A binder at this site faces mixed chemistry: strands bearing aromatic, aliphatic and acidic side chains, bordered by largely polar loops. It must cover the nonpolar surface without stranding polar groups away from water. The target is the type IV pilus assembly protein PilL of Desulfofervidus auxilii, and the binder is a nanobody.

Target sequence: MRKRWLCLTFIGIMLFFLTHTGFTHGHYYFNGKVNAISKGYINVSGKDFYITQDCRVAIHKKVNGAFFENPASLRDIKIGDWVTVKVIGNLVTEILIERYKR

Starting nanobody: EVQLQASGGGFVQPGGSLRLSCAASGATSDPIMMGWFRQAPGKEREFVSAIFTRFGVKHYYADSVKGRFTISRDNSKNTVYLQMNSLRAEDTATYYCAWGFDSGGLYLKLYWGQGTQVTVSS

Predicted complex (target, then binder):
């Protein structure tokens, strides 16, 4: 899995870099696989998070070698999706569905 | 409608202690989350501590406050507290409480208090 992350390098490196840049702000990014999602709850790679009412959802796609972000909703998230979540105190304020890995 | 009243802020010297309180009124169900956030001028609001109750009671702390701050709640479930010990100048901020409830939908409904000022200065 970690080596495949490196093989998907353009967005993965940027997201990995952002999570390791040492920004001391009140948020962080976490990337992983959706194991469960229901009623304000999401489990991403075994970590529990709670979805807030203003949570932004988007789909990242790759078309002809270029990456695009399209607006989406919580209903577009499926078990097994790879996501990047923006987290504040286990509250998720942003979910990016990574559809370029499927 | 849920209303939150935060209190207990004040002016304190470094190394001192304060206890913040956040009382909720108007709730018709049990909360899933009760927590504290803070914001200093010119900075993003940042997480301090929270209690989550949905899958067992869990307590969370920001790394910057672990070992110094303790979150707790009243047995009545209408008040959450933040005990702040060994305070530092960098803890100076407006502290906001937030309570989260099941919305019946796909998200947690958050309500925010007005905030209480904590100033740590020699």
């Amino acid at each position: 899995m970690r080596k495949r992350w490196l093989c998907l390098t353009f967005i993965g490196i940027m997201l990995f870099f952002l999570t390791h840049t040492g920004f001391t702000h009140g948020h962080y990014y976490f990337n992983g696989k959706v194991n469960a999602i229901s009623k304000g709850y999401i489990n991403v790679s075994g970590k529990d998070f709670y979805i807030t009412q203003d949570c932004r959802v988007a789909i990242h796609k790759k078309v002809n070698g270029a990456f695009f972000e399209n607006p989406a909703s919580l209903r577009d998230i499926k078990i097994g999706d790879w996501v990047t979540v923006k987290v504040i105190g286990n509250l998720v304020t942003e979910i990016l569905i990574e559809r370029y890995k499927r | 409608e849920v209303q939150l009243q935060a209190s207990g802020g004040g002016f304190v010297q470094p190394g001192g202690s304060l206890r913040l309180s956040c009382a909720a009124s108007g709730a018709t169900s049990d909360p899933i989350m009760m927590g504290w956030f803070r914001q200093a001028p010119g900075k993003e609001r940042e997480f301090v501590s929270a209690i989550f109750t949905r899958f067992g009671v869990k307590h969370y702390y920001a790394d910057s406050v672990k070992g110094r701050f303790t979150i707790s709640r009243d047995n009545s479930k209408n008040t959450v507290y933040l005990q702040m010990n060994s305070l530092r100048a960098e803890d100076t901020a407006t502290y906001y409480c937030a309570w989260g409830f099941d919305s019946g939908g796909l998200y947690l409904k958050l309500y925010w208090g007005q905030g209480t000022q904590v100033t740590v200065s020699s």

All structures and binding outcomes here are computed, and none has been tested by experiment. Numbering runs sequentially along each chain, without an antibody scheme.

## Variant 1

The starting nanobody has no reliable pose, so its CDR2 residue Arg54 has no assignable contacts. What does R54M do?

Predicted binding is much stronger, and this variant becomes the incumbent, the design that subsequent variants build on and are compared with. Met54 rests against target Tyr41 and Tyr50, whose rings probably suit a flexible nonpolar chain better than a charged one.

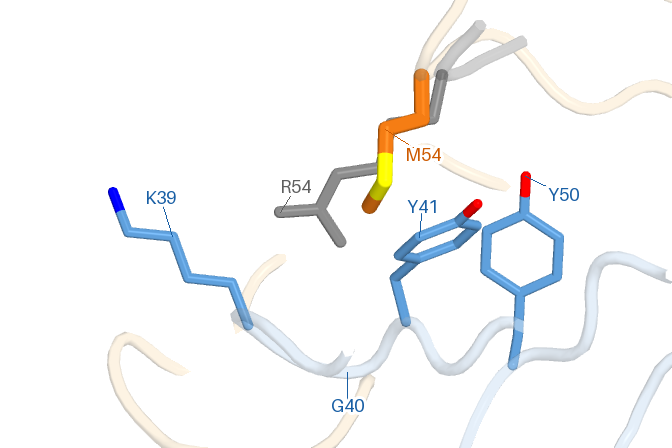
R54M is shown with the old side chain gray, the new one orange, and target Lys39, Gly40, Tyr41 and Tyr50 blue. The close-ups each come from a single predicted structure, whose polar contacts are dashed; only those that persist from model to model count as bonds in the text.

## Variant 2

In CDR3, Leu108 touches target Tyr50 and forms backbone-to-backbone hydrogen bonds with Ile51 and Gln53. Does L108I matter?

Predicted binding is improved, and the substitution is kept. Ile108 makes the same contacts, while binder Met33, Phe52 and Met54 lose some packing. The contacts do not explain the gain, though isoleucine's shape may suit the paired backbone.

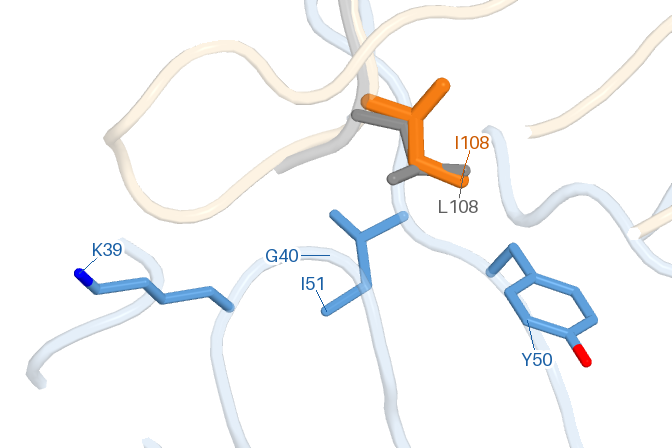
L108I is shown beside target Tyr50 and Ile51.

## Variant 3

CDR2's Phe52 lies against target Tyr50 and Leu91, Phe55 against Tyr41, and CDR3's Ile108 against Tyr50. How does F52Y+F55M+I108T fare?

It is a much poorer predicted binder, with no dependable pose. New hydroxyls at nonpolar contacts may be costly, but no substitution is isolated.

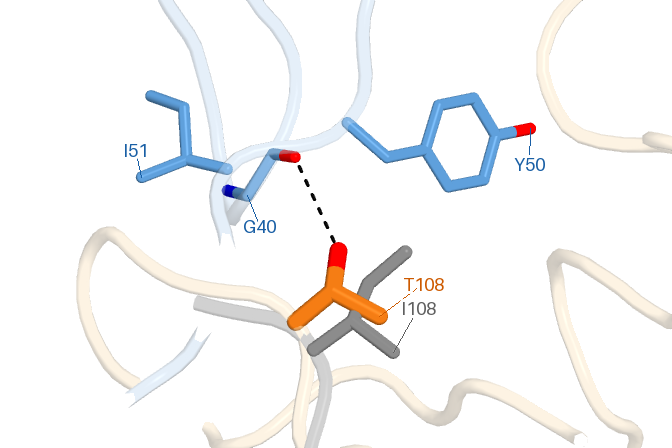
I108T is shown near target Gly40, Tyr50 and Ile51.

## Variant 4

What happens when F52H alone changes the ring touching target Tyr50 and Leu91?

Predicted binding is weaker. His52 keeps target Tyr50 but trades Leu91 for Asn90, and binder Leu110 leaves target Thr52. The smaller, polar ring probably covers this patch less well.

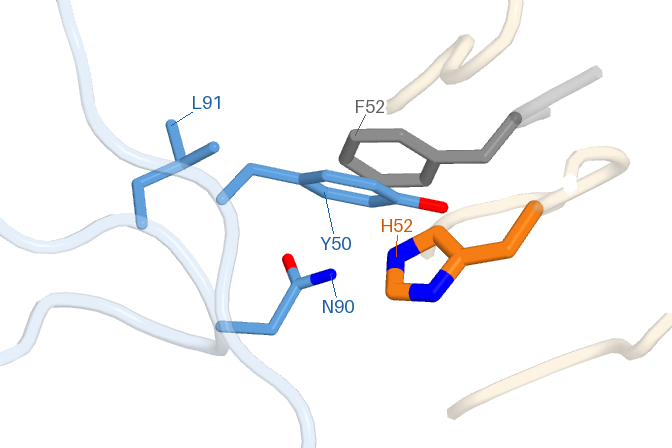
F52H appears with target Tyr50, Asn90 and Leu91.

## Variant 5

Binder Phe55 touches target Tyr41, Leu106 touches Leu74 and bonds to Gly40 through the backbone, and Tyr107 spans Ile51, Thr52 and Gln53. What follows from F55H+L106G+Y107T?

Predicted binding is stronger, and all three are carried forward. His55 retains target Tyr41, Gly106 only grazes Lys39 and Gly40, and Thr107 covers Ile51 and Thr52. Binder Tyr60 gains a hydrogen bond to target Tyr50 and Phe52 reaches Asn90, while Glu44 loses its bonds to Gly26 and His27. A slimmer CDR3 may let the nanobody seat better.

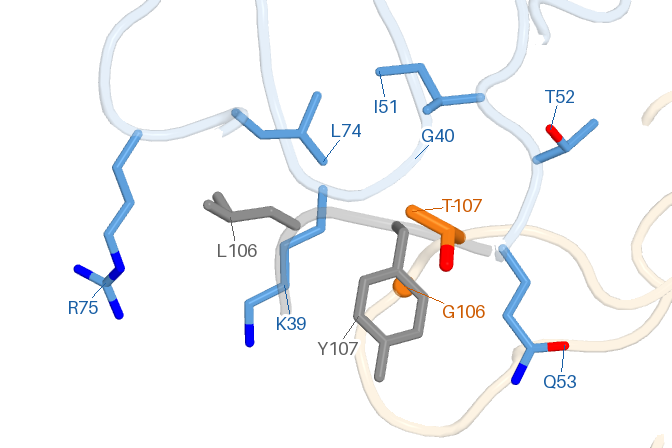
Y107T and L106G are shown with target Gly40, Ile51, Thr52, Gln53 and Leu74.

## Variant 6

Binder Phe52 now contacts target Tyr50, Asn90 and Leu91, while Thr107 and Ile108 run alongside target Ile51 to Gln53. What does F52W+T107S+I108V do?

Predicted binding is greatly reduced, and no clear pose emerges. A larger ring could crowd its patch while shorter CDR3 side chains leave gaps.

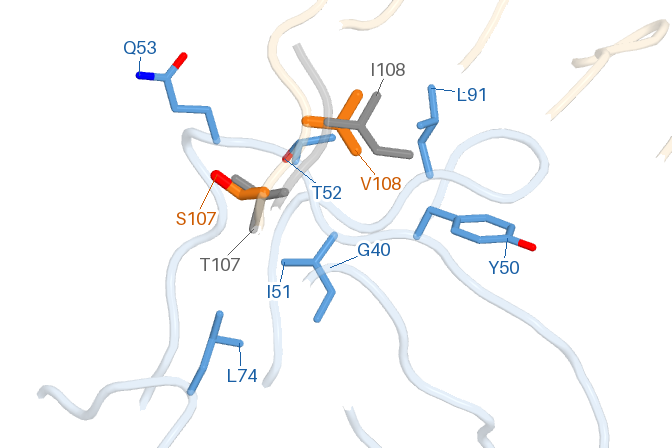
I108V and T107S appear near target Tyr50, Ile51, Thr52 and Gln53.

## Variant 7

CDR3's Ser103 rests on target Gln53, Gly105 skims Lys39, and Gly106 skims Lys39 and Gly40. How does S103Y+G105D+G106N compare?

This is a poorer predicted binder. Asn106 meets target Lys39 and bonds to the Gly40 backbone, but Tyr103 has no lasting partner and Asp105 hardly reaches Gln53. Losing the serine contact or glycine flexibility may outweigh the additions.

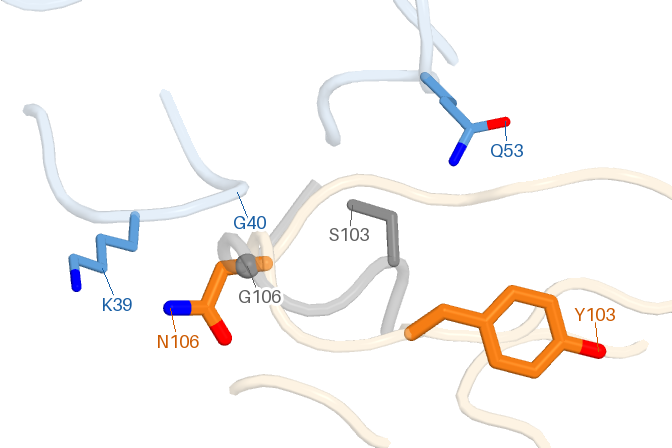
G106N and S103Y are drawn with target Lys39, Gly40 and Gln53.

## Variant 8

CDR1's Asp30 and Ile32 make no persistent target contact, and Gly105 only brushes target Lys39. What comes of D30N+I32Y+G105M?

Predicted binding is improved, making this the incumbent. The new residues engage the target no more than the old ones, so the contacts leave the gain unexplained.

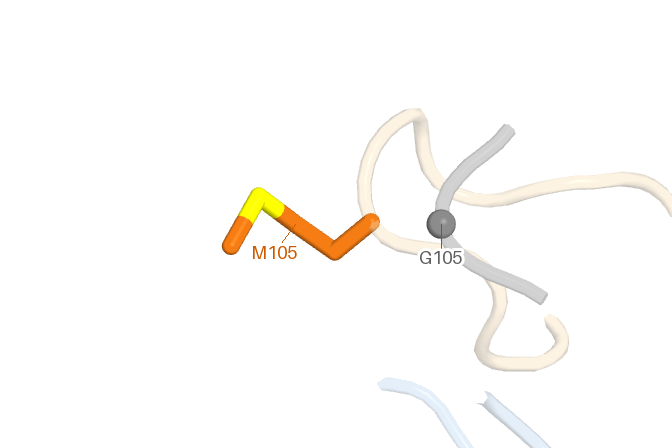
G105M is shown with no target residue close enough to draw.

## Variant 9

Binder Gly106 scarcely meets target Lys39 and Gly40. What is the effect of G106R?

Predicted binding is much weaker. Arg106 bonds to target Gly40 through the backbone and binder Asp102 forms a salt bridge with Lys39, while binder Glu44 leaves target His25. The loop probably depends on glycine's small size or backbone freedom.

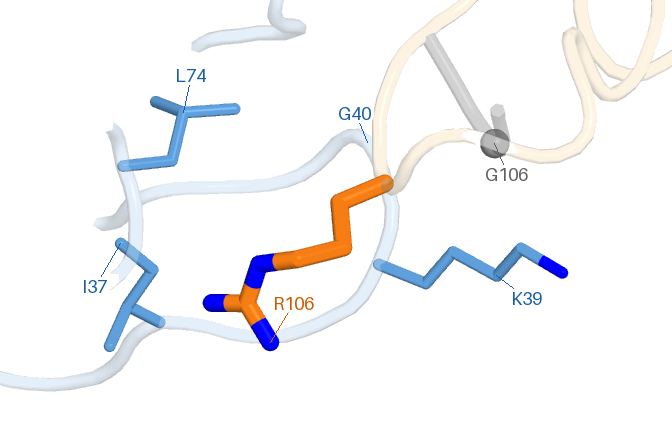
G106R appears among target Ile37, Lys39, Gly40 and Leu74.

## Variant 10

CDR2's Lys58 forms a salt bridge with target Asp48, Gly106 grazes Lys39 and Gly40, and Ile108 pairs with Ile51 and Gln53. How does K58L+G106Q+I108L fare?

The result is a far poorer predicted binder that cannot be placed reliably. Removing the charge, replacing glycine and restoring leucine could each contribute.

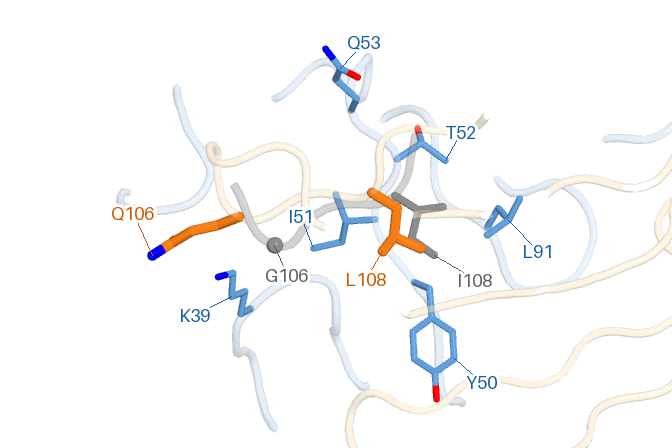
I108L and G106Q are shown near target Lys39, Tyr50, Ile51 and Gln53.

## Variant 11

In CDR3, Ser103 touches target Gln53, Gly106 brushes Lys39 and Gly40, and Leu110 meets Leu91. What does S103D+G106N+L110M do?

Predicted binding is sharply reduced. Asp103 nearly loses target Gln53, Met110 keeps Leu91, and Asn106 again engages Lys39 and Gly40. Replacing glycine is a plausible cause, though not isolated here.

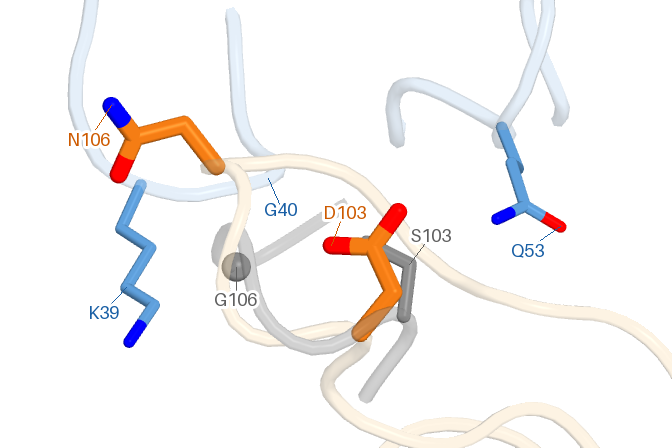
G106N and S103D appear beside target Lys39, Gly40 and Gln53.

## Variant 12

Binder Phe52 covers target Tyr50, Asn90 and Leu91. What if F52S exchanges its ring for a hydroxyl?

Predicted binding is far weaker. Ser52 touches and hydrogen-bonds to target Tyr50 but loses the other partners. That bond apparently cannot replace broad nonpolar packing.

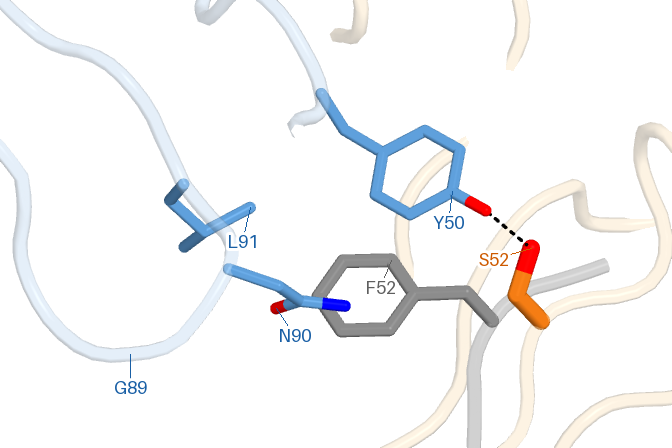
F52S is drawn with target Tyr50, Gly89, Asn90 and Leu91.

## Variant 13

Binder Phe52 occupies that same patch, Met54 touches target Gly40 and Tyr50, and Lys58 pairs with Asp48. How does F52I+M54R+K58R compare?

It is a much poorer predicted binder. Ile52 reaches only target Tyr50, Arg58 lacks the salt bridge, and binder Tyr60 loses its hydrogen bond. These losses probably outweigh Arg54's new bond to the target Lys39 backbone.

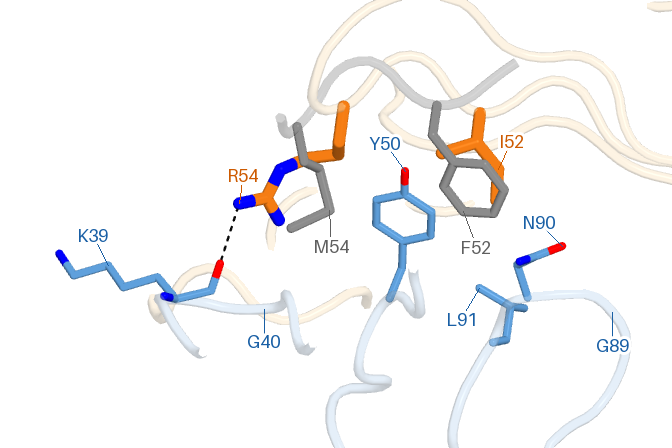
M54R and F52I appear with target Lys39, Gly40, Tyr50, Asn90 and Leu91.

## Variant 14

With binder Phe52 on the target's Tyr50 patch, His55 on Tyr41 and Ser103 on Gln53, what follows from F52W+H55L+S103Q?

Predicted binding is greatly reduced, leaving no trustworthy pose. Both tryptophan variants share this result, suggesting crowding, although each carries other substitutions.

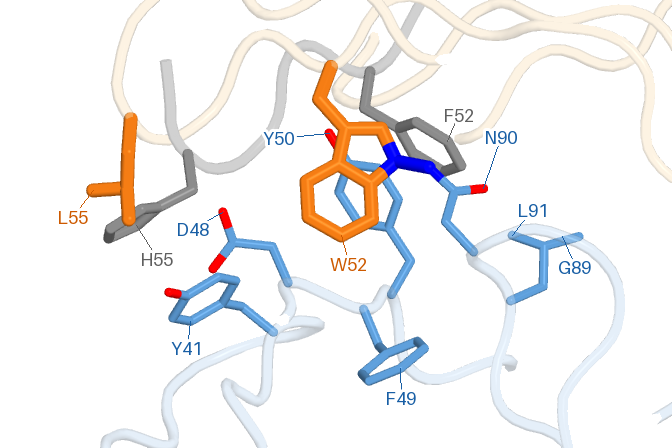
F52W and H55L are shown near target Tyr41, Tyr50, Asn90 and Leu91.

## Variant 15

Binder Ser103 contacts target Gln53, Ile108 bonds to Ile51 and Gln53, and Leu110 contacts Leu91. What does S103T+I108F+L110I do?

Predicted binding is much weaker. Thr103 keeps its contact, and Phe108 keeps the backbone bonds and touches target Tyr50. However, binder Met54 leaves that ring and Ile110 loses target Leu91, so the bulkier residue may displace its neighbours.

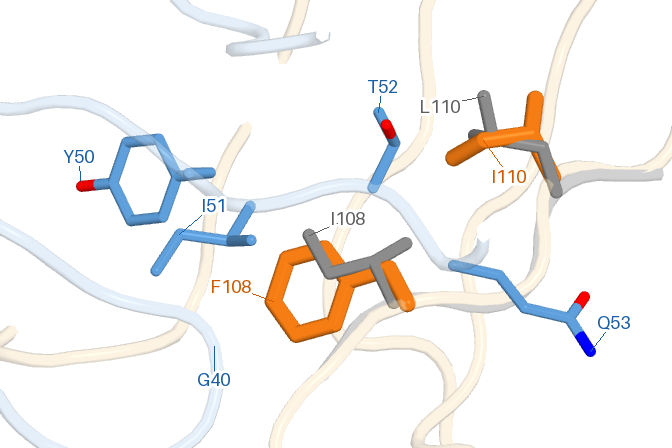
I108F and L110I appear near target Tyr50, Ile51, Thr52 and Gln53, with the old binder laid onto the new pose.

## Variant 16

Binder Thr107 sits against target Ile51 and Thr52. What happens when T107Y restores the original residue?

The variant is a far poorer predicted binder. Tyr107 also reaches target Gln53, but binder Ser103 and Lys109 lose that residue and Leu110 shifts from target Leu91 to Thr52. Despite some gains elsewhere, the ring seems to disrupt packing that threonine permits.

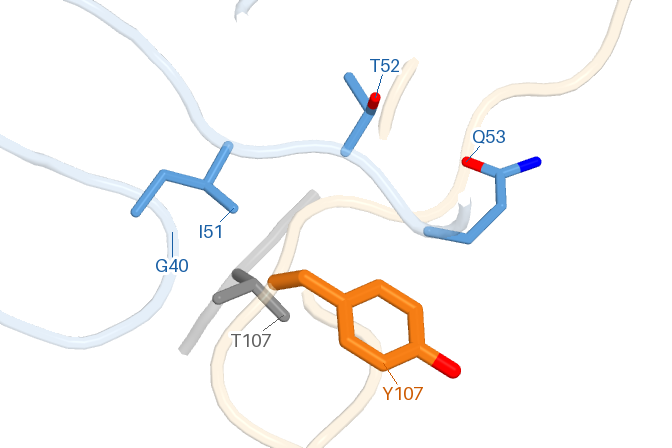
T107Y appears by target Ile51, Thr52 and Gln53, with the old binder superimposed on the new pose.

## Variant 17

CDR3's Lys109 lies against target Gln53. How does K109Y fare?

Predicted binding is sharply reduced. Tyr109 still touches Gln53 and binder Asp102 and Ile108 gain contacts, but binder Leu110 loses target Leu91. That loss may matter, though the contacts give no clear explanation.

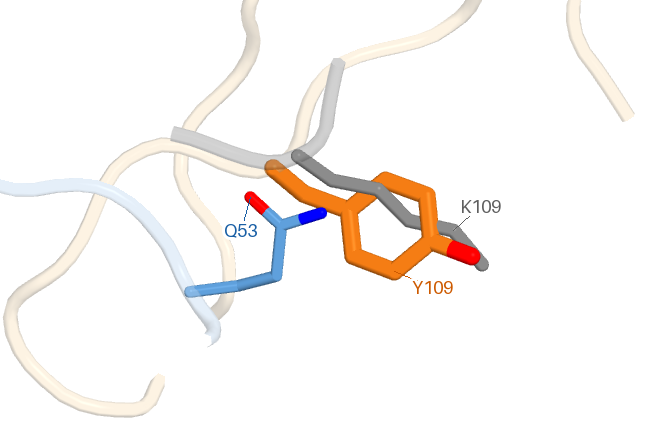
K109Y is shown beside target Gln53.

## Variant 18

In this incumbent, Phe52 touches target Asn90 as well as Tyr50 and Leu91. What does F52H do here?

Predicted binding is far weaker. His52 retains only target Tyr50, although binder Met54 gains Tyr41 and Asp102 bridges to Lys39. Poorer coverage of the patch is again the likely cost.

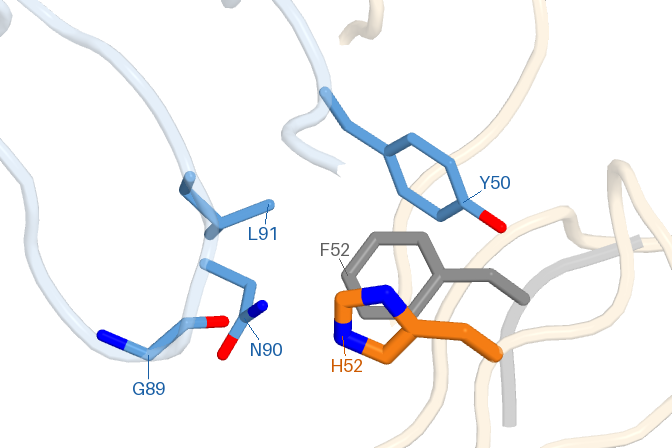
F52H is drawn with target Tyr50, Gly89, Asn90 and Leu91.

## Variant 19

Binder Phe52 covers that patch, while Ser103 and Lys109 touch target Gln53. What comes of F52V+S103T+K109Y?

It is a much poorer predicted binder, without a credible pose. K109Y is damaging alone, and valine is probably too short to replace the ring.

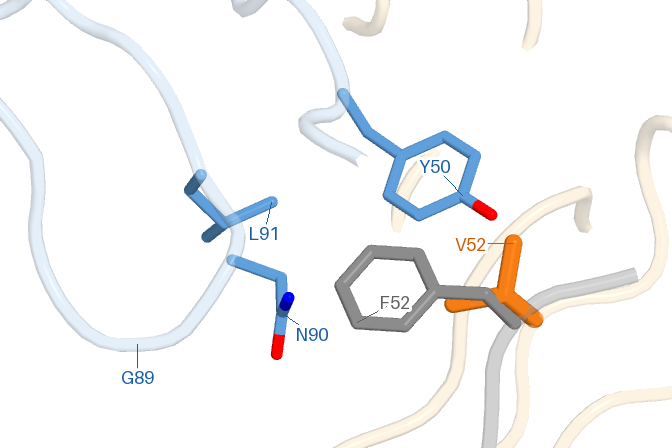
F52V appears near target Tyr50, Gly89, Asn90 and Leu91.

## What the target wants

The best design is variant 8, which carries D30N+I32Y+R54M+F55H+G105M+L106G+Y107T+L108I. Its predicted binding is far stronger than the starting nanobody's, and its interface is confidently modelled.

Final sequence: EVQLQASGGGFVQPGGSLRLSCAASGATSNPYMMGWFRQAPGKEREFVSAIFTMHGVKHYYADSVKGRFTISRDNSKNTVYLQMNSLRAEDTATYYCAWGFDSGMGTIKLYWGQGTQVTVSS

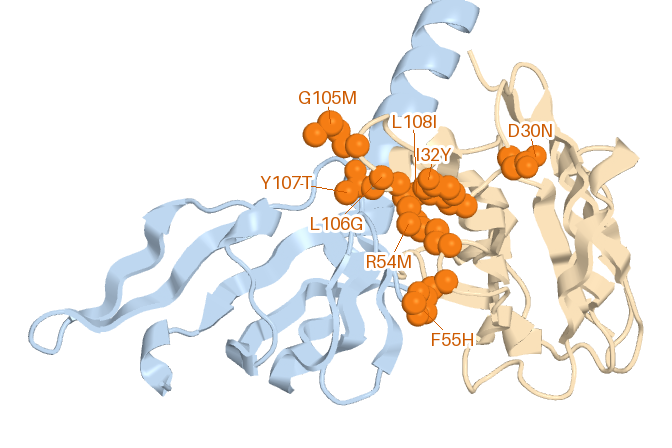
The final complex shows the target pale blue, the binder pale orange, and side chains that differ from the start as orange spheres.

The predictions favor surrounding target Tyr50 with phenylalanine at binder position 52, methionine at 54 and a hydrogen bond from framework Tyr60. Binder His55 on target Tyr41 and Lys58 paired with Asp48 extend this surface, though neither is tested alone. Framework Phe37, Glu44 and Phe47 add further packing.

In CDR3 they favor glycine at 106, compact threonine at 107, and isoleucine at 108, whose backbone pairs with target Ile51 and Gln53. Binder Ser103 and Lys109 rest on target Gln53, and Leu110 on Leu91.

They disfavor smaller or more polar residues at 52, arginine at 54 or 106, and tyrosine at 107 or 109. Extra polar contacts are no guarantee of stronger predicted binding: the salt bridge from binder Asp102 to target Lys39 is gained only by variants that fare much worse.